Biochemist: The target is a BrnT family toxin, from a bacterial toxin-antitoxin system. The site spans several strands and the neighboring helices and loops. Our binder is a nanobody, with both chains numbered sequentially.

Target sequence: MEIEWDEIKRFANLRKHGYDLAEAGMVFETPYLIDLDLRRDYGEDRWIVLGYLKGDLIVLVYTDRGEKARIISLRKATLKERRIYEKRITYRL

Starting nanobody: QVQLQESGGGLVQAGGSLRLSCAASGNIFDAAGMGWYRQAPGKERELVAGINTFTPPDYADSVKGRFTISRDNAKNTVYLQMNSLKPEDTAVYYCAVIRYLRSRLGRKIAYWGQGTQVTVSS

Predicted starting complex, target first:
């Protein structure tokens, strides 16, 4: 999987959330849930992923840049999001 | 391939209610989005309501408080409950299901129903 990011956003995300955008590829190596942001305001499709990074359940936001995924943010999942993950992950086929 | 069949459209007086259903043929458990769009004559197709796997449902401002989207994963079906209908809700309503390609992260495939007419009379 090919990813890219903005270095300024990478350091901002580390400071704000404690997660390194450069490590986002690991989220796709274990079971995850994925949604498309259906709002029309973005100009590009934004994808929202609920999955694991290094033992933490996290929310990853990225956009599609053709051959690469551009990583926008990584943050810890809320308790509500964890409950949804646990409920829905068993329906993955 | 996914095929979508809408039902529940029709003619209704202003203030009335309709419930749209969208049944999918094929497995849509891994869909990245499902929803209802509408298109009035001479206008662009617009999102009415979207429902996803884990993110909250989203609604167009014009329908908030009046419409409710829901899904039944066991039946591969998405519903749109439309209350307090207004003449400006008159449109063809389309069900959409969006899947992604796992091999190409974020590449999407959208499946559309053929549409169901909703007409709200004064």
């Amino acid at each position: 999987m090919e990813i890219e990011w903005d270095e300024i956003k990478r350091f901002a995300n580390l400071r704000k959330h404690g997660y390194d955008l450069a490590e986002a590829g690991m989220v796709f190596e274990t079971p995850y849930l994925i949604d498309l942001d259906l709002r029309r305001d973005y100009g590009e499709d934004r994808w929202i992923v609920l999955g694991y990074l290094k033992g933490d359940l996290i929310v990853l936001v990225y956009t599609d840049r053709g051959e690469k995924a551009r990583i926008i943010s990584l943050r810890k999942a809320t308790l509500k999001e964890r409950r949804i993950y646990e409920k829905r992950i068993t329906y993955r086929l | 391939q996914v095929q979508l069949q809408e039902s529940g459209g029709g003619l209704v007086q202003a203030g009335g209610s309709l419930r749209l259903s969208c049944a999918a043929s094929g497995n849509i458990f891994d869909a990245a989005g499902m929803g209802w769009y509408r298109q009035a004559p001479g206008k662009e197709r617009e999102l009415v309501a979207g429902i996803n796997t884990f993110t909250p449902p989203d609604y167009a401002d014009s329908v908030k408080g009046r419409f409710t989207i829901s899904r039944d994963n066991a039946k591969n079906t998405v519903y749109l409950q439309m209350n307090s209908l207004k003449p400006e809700d008159t449109a063809v309503y389309y069900c959409a299901v969006i899947r992604y390609l796992r091999s190409r992260l974020g590449r999407k495939i959208a499946y559309w129903g053929q549409g169901t007419q909703v007409t709200v009379s004064s």

Structural biologist: Every structure and outcome here is a prediction, with no binding measurements behind it. Each design is compared with the best so far, the parent sequence.

Biochemist: What happens with F29W in CDR1 and G50N in CDR2?

Structural biologist: F29 rests against target Y91 and R92, and G50 grazes target L38. The pair is computed to be unfavorable, so the parent sequence stays. N50 meets L38, but W29 keeps only Y91. Losing R92 may outweigh the gain.

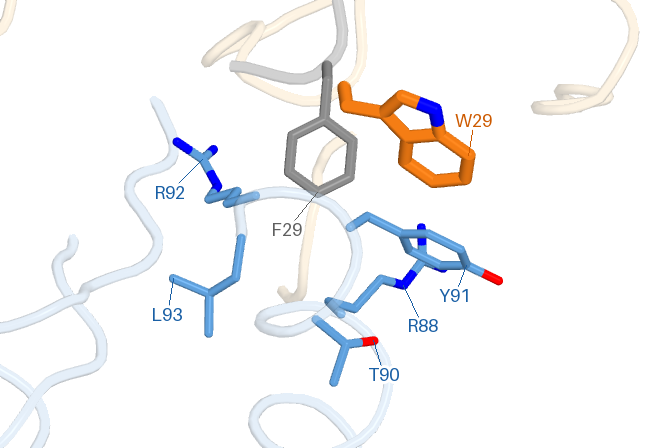
F29W near target R88, Y91 and R92, with the old side chain gray, the new one orange and target residues blue. Each close-up shows one of several predicted models, with close polar atoms joined by dashes; the description keeps to bonds found in a majority of the models.

Biochemist: And F29L with F54L?

Structural biologist: F29 touches target Y91 and R92, while F54 sits among target L33, I34, D35, I48, V49, L50 and I84. This design is computed to be strongly unfavorable. L29 loses R92, though its backbone bonds to target R88. L54 retains only D35, I48 and L50, and binder T53 and T55 lose hydrogen bonds. Leucine probably underfills this largely hydrophobic patch.

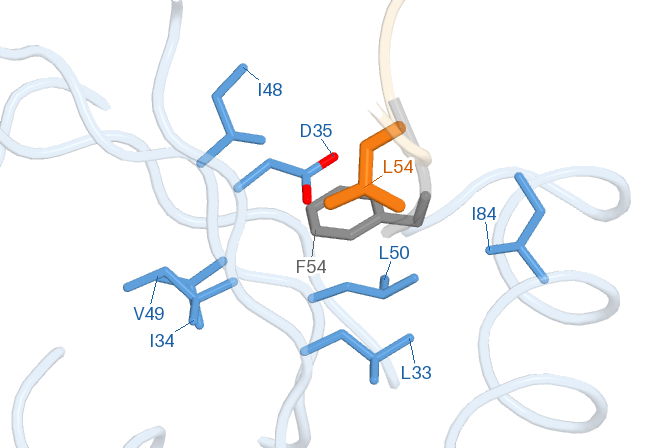
F54L among target L33, D35, I48, L50 and I84.

Biochemist: What about F29Y with Y100W in CDR3?

Structural biologist: F29 lies on target Y91 and R92, and Y100 on target I34 and W47. The combination is computed to be very unfavorable, and no reliable binding mode emerges. Tryptophan may be too bulky at 100, but either mutation could be responsible.

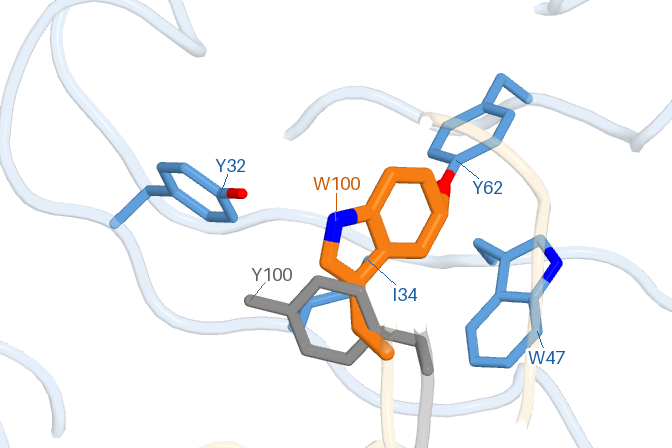
Y100W beside target Y32, I34, W47 and Y62.

Biochemist: How do N27D and R99L fare?

Structural biologist: Neither N27 in CDR1 nor R99 in CDR3 consistently touches the target. Together the mutations are computed to be favorable, and both enter the parent sequence. The new residues make no lasting contact either, but binder F29 and T53 now lean on target R88, whose hydrogen bond moves from the backbone of T53 to that of F29. The benefit may be indirect, through loop shape or charge.

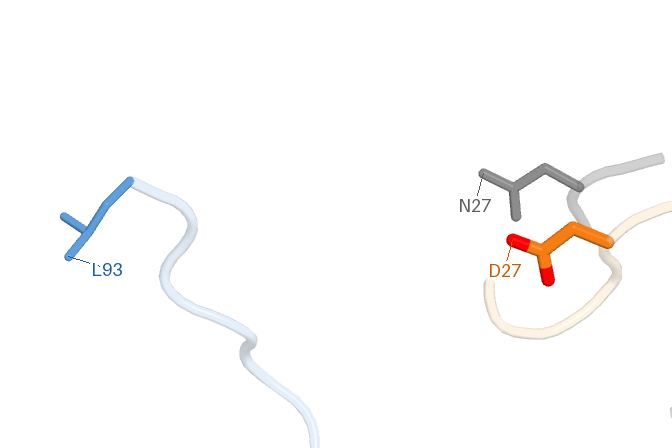
N27D with target L93.

Biochemist: What do F54L, R102L and G106L do?

Structural biologist: F54 fills the hydrophobic patch. In CDR3, R102 touches target Y32 and bonds to its backbone, while G106 has no stable partner. The trio is computed to be strongly unfavorable, leaving the nanobody's placement uncertain. Shrinking F54 is again a suspect, as is removing arginine's hydrogen-bonding side chain.

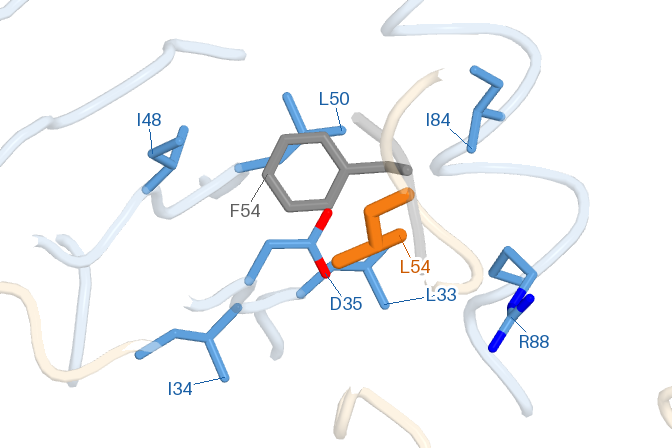
F54L overlaid on the parent's pose, near target L33, I48, L50 and I84.

Biochemist: And T53N with R102N?

Structural biologist: T53 hydrogen-bonds to target D35 through both backbone and side chain and touches target R88; R102 holds target Y32. These mutations are computed to be highly unfavorable, with no dependable complex to inspect. Asparagine is polar, but may lack threonine's geometry and arginine's reach.

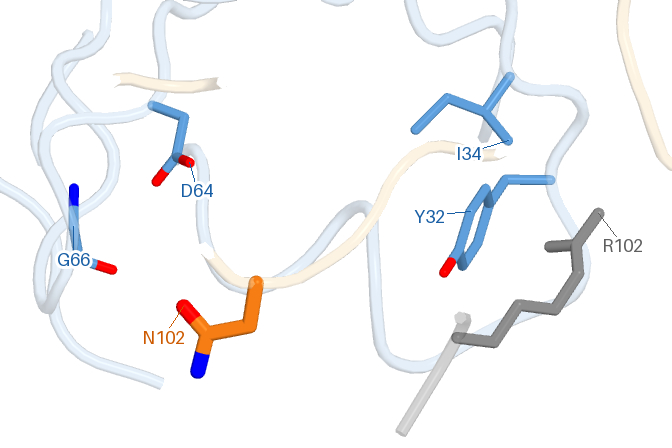
R102N overlaid on the parent's pose, near target Y32, I34 and D64.

Biochemist: What about T53Y, F54H and D58N, all in CDR2?

Structural biologist: T53 bonds to target D35, F54 occupies the hydrophobic patch, and D58 forms a salt bridge with target R39, close to target D37. The set is computed to be very unfavorable and yields no convincing arrangement. Polar histidine plausibly suits the patch poorly, though the other mutations also remove potentially useful groups.

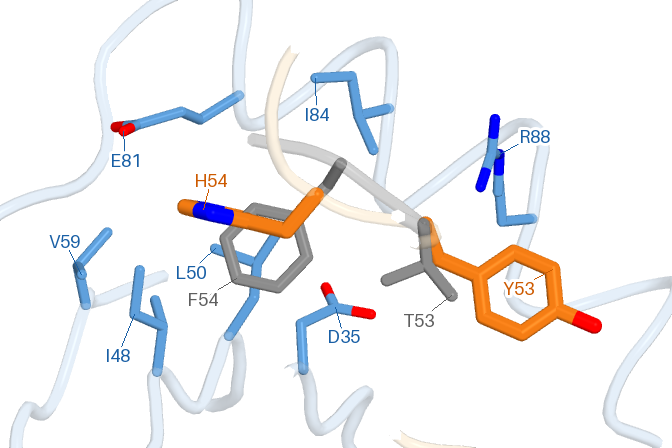
F54H and T53Y among target D35, I48, L50, I84 and R88.

Biochemist: How about Y100L with R102F?

Structural biologist: Y100 contacts target Y32, I34 and W47 and hydrogen-bonds to target Y62, while R102 bonds to the Y32 backbone. This pair is computed to be strongly unfavorable. The new contacts cannot be assigned with confidence, but neither new side chain can hydrogen-bond, which may matter.

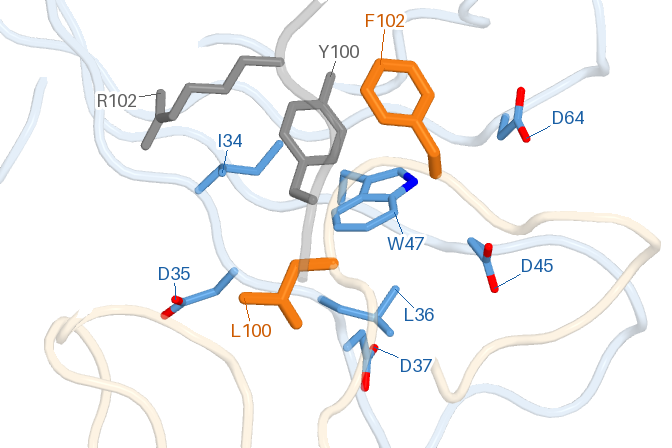
Y100L and R102F overlaid on the parent's pose, near target I34, L36 and W47.

Biochemist: What comes of G33A and M34V in CDR1?

Structural biologist: Both original residues only brush target L38. The design is computed to be favorable and becomes the parent sequence. A33 now sits against L38, while V34 has no regular contact. The added methyl probably improves hydrophobic packing, although nothing separates its effect from valine's.

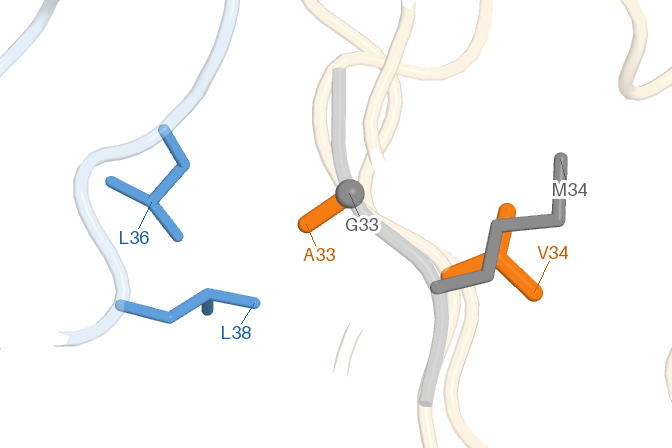
G33A and M34V beside target L36 and L38.

Biochemist: And D30G, N52D and F54S?

Structural biologist: D30 forms salt bridges with target R88 and R92, N52 touches target D35 and bonds to the target L36 backbone, and F54 covers the hydrophobic patch. The result is computed to be highly unfavorable, without a trustworthy pose. Lost salt bridges, a missing ring and an acid beside D35 could all contribute.

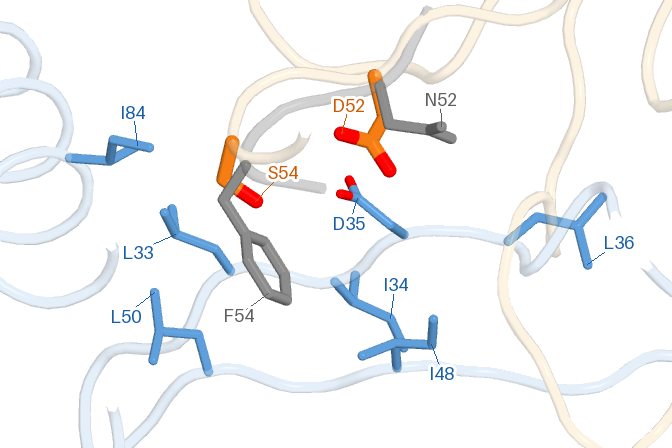
F54S and N52D overlaid on the parent's pose, near target D35, L36, I48 and L50.

Biochemist: What happens with A33Y and T53W?

Structural biologist: A33 touches target L38, and T53 bonds to target D35 and touches R88. Together they are computed to be strongly unfavorable. Y33 reaches target L36 as well as L38, but W53 loses the side-chain bond to D35. Binder F29, L47 and T55 also lose contacts, suggesting that the large rings disturb their surroundings.

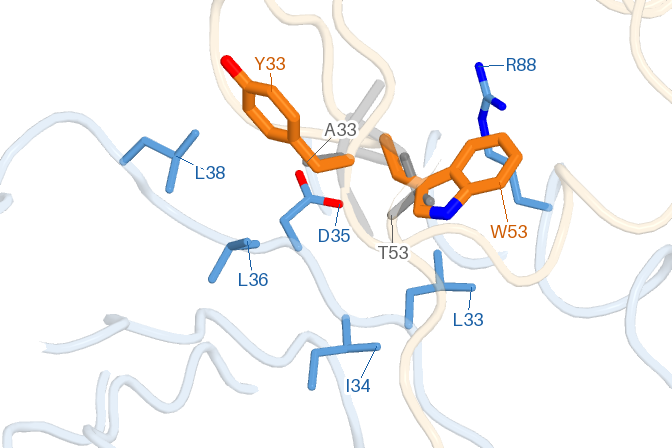
T53W and A33Y near target D35, L36, L38 and R88.

Biochemist: What about D30N with T53D?

Structural biologist: D30 pairs with target R88 and R92, and T53 with target D35. This design is computed to be very unfavorable, and its docking is unresolved. A likely explanation is that N30 gives up charge attraction while D53 repels D35.

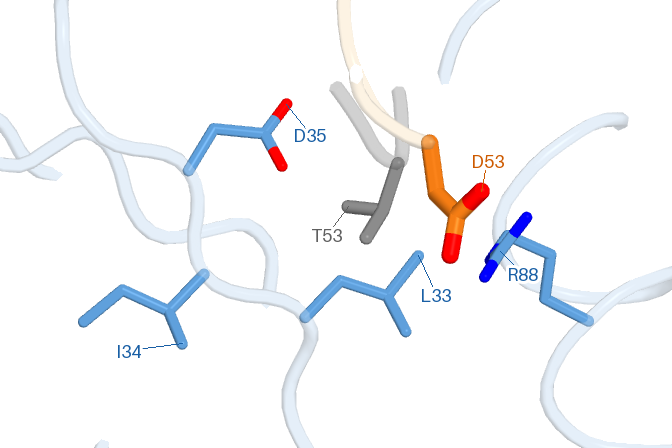
T53D overlaid on the parent's pose, near target L33, D35 and R88.

Biochemist: How do N52L, Y100F and L105S fare?

Structural biologist: N52 bonds to the target L36 backbone, Y100 bonds to target Y62, and L105 in CDR3 lies against target M1 and F28. The three mutations are computed to be strongly unfavorable. L52 touches target D35 and L38, and F100 touches target Y32, I34 and W47, but both hydrogen bonds vanish and S105 makes no lasting contact. Any of these losses might matter.

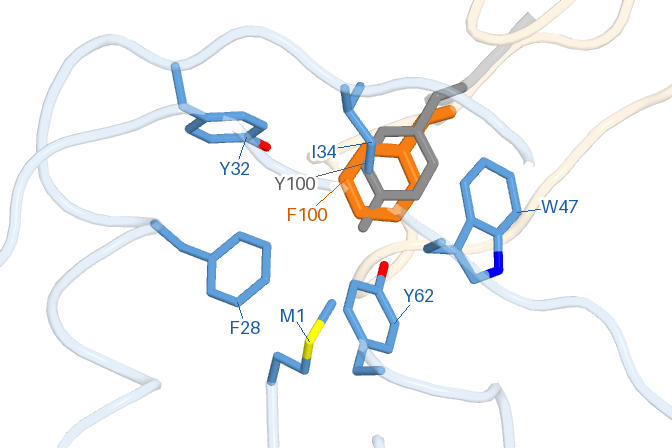
Y100F among target Y32, I34, W47 and Y62.

Biochemist: And F29D, N52Y and L101S?

Structural biologist: F29 rests on target R88 and R92, N52 contacts target D35 and L36, and L101 in CDR3 has no consistent partner. The combination is computed to be favorable, so all three join the parent sequence. D29 keeps the backbone bond to R88 and adds a salt bridge. Y52 loses the L36 hydrogen bond but spreads across target D35, L36 and L38, so that bond seems dispensable. S101 stays free, and binder L47 and Y59 gain contacts with target R39. Charge pairing and broader packing may both help.

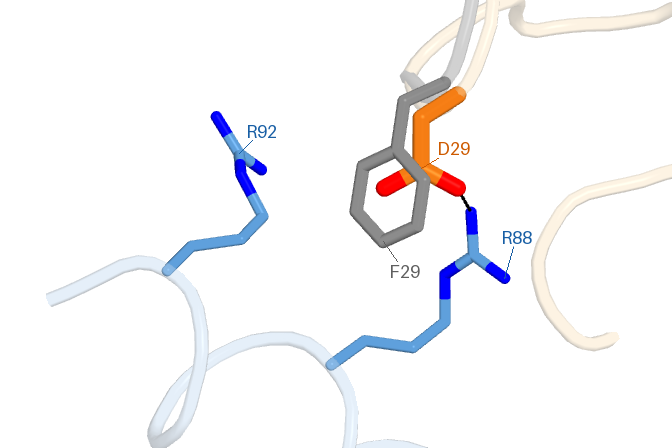
F29D beside target R88 and R92.

Biochemist: What do D30P, T53A and I98H do?

Structural biologist: D30 now pairs with target R92, T53 bonds to target D35, and I98 in CDR3 touches target L36. This set is computed to be highly unfavorable. H98 reaches target L36 and L38, but P30 loses the salt bridge and A53 bonds only through its backbone. Binder Y59, Y100 and R102 lose hydrogen bonds too. The missing acid and hydroxyl are plausible causes.

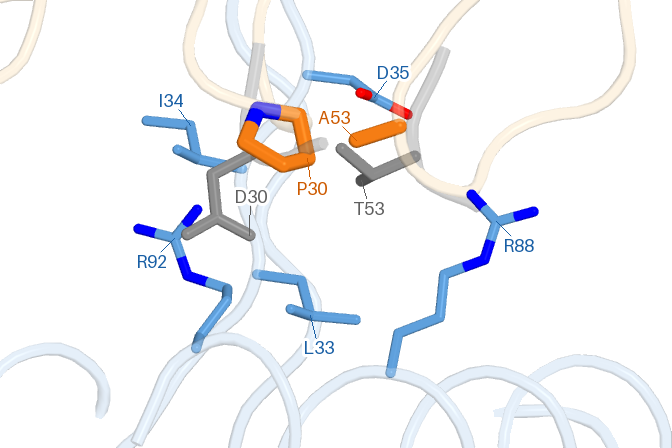
T53A and D30P near target D35, R88 and R92.

Biochemist: What about D29W with Y52T?

Structural biologist: D29 pairs with target R88, and Y52 covers target D35, L36 and L38. The pair is computed to be unfavorable, leaving the parent sequence unchanged. W29 trades the salt bridge for packing against target R88 and Y91, while T52 bonds to D35 but loses L36. Binder L47 and Y59 let go of target R39. The new contacts apparently fail to repay these losses.

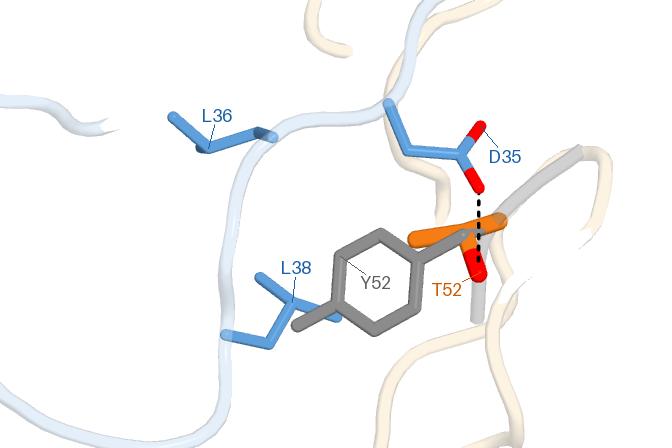
Y52T beside target D35, L36 and L38.

Biochemist: Which design is best overall?

Structural biologist: The one carrying N27D, F29D, G33A, M34V, N52Y, R99L and L101S. It is computed to be far more favorable than the start, with a confidently predicted interface.

Its sequence is: QVQLQESGGGLVQAGGSLRLSCAASGDIDDAAAVGWYRQAPGKERELVAGIYTFTPPDYADSVKGRFTISRDNAKNTVYLQMNSLKPEDTAVYYCAVILYSRSRLGRKIAYWGQGTQVTVSS

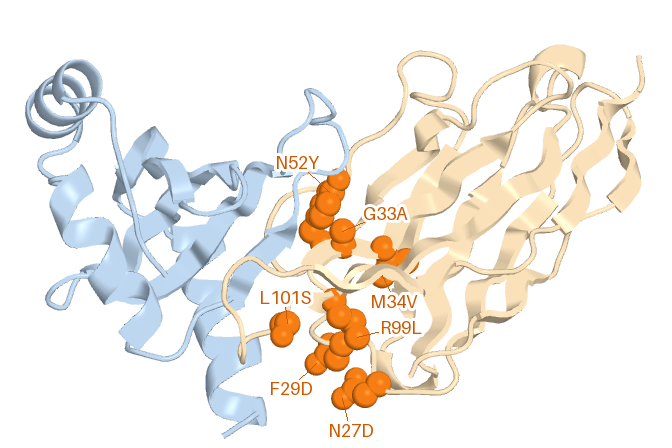
The final complex, with the target pale blue, the binder pale orange and side chains that differ from the start as orange spheres.

Biochemist: So what does this target want from a binder?

Structural biologist: Mutations always come in groups here, so individual preferences are inferences. In CDR2, the predictions favor phenylalanine at 54 on the target's hydrophobic strands, flanked by threonines at 53 and 55 that hydrogen-bond to target D35. They favor alanine at 33 and tyrosine at 52 against target L38, and acids at 29 and 30 facing target R88 and R92. In CDR3, the best design keeps Y100 bonded to target Y62, R102 to target Y32, L105 against target M1 and F28, and K108 paired with target D45.

The predictions argue against smaller or polar residues at 54, replacing threonine at 53, placing acids beside target D35, removing the charge at 30, and stripping the hydrogen-bonding groups from 100 and 102.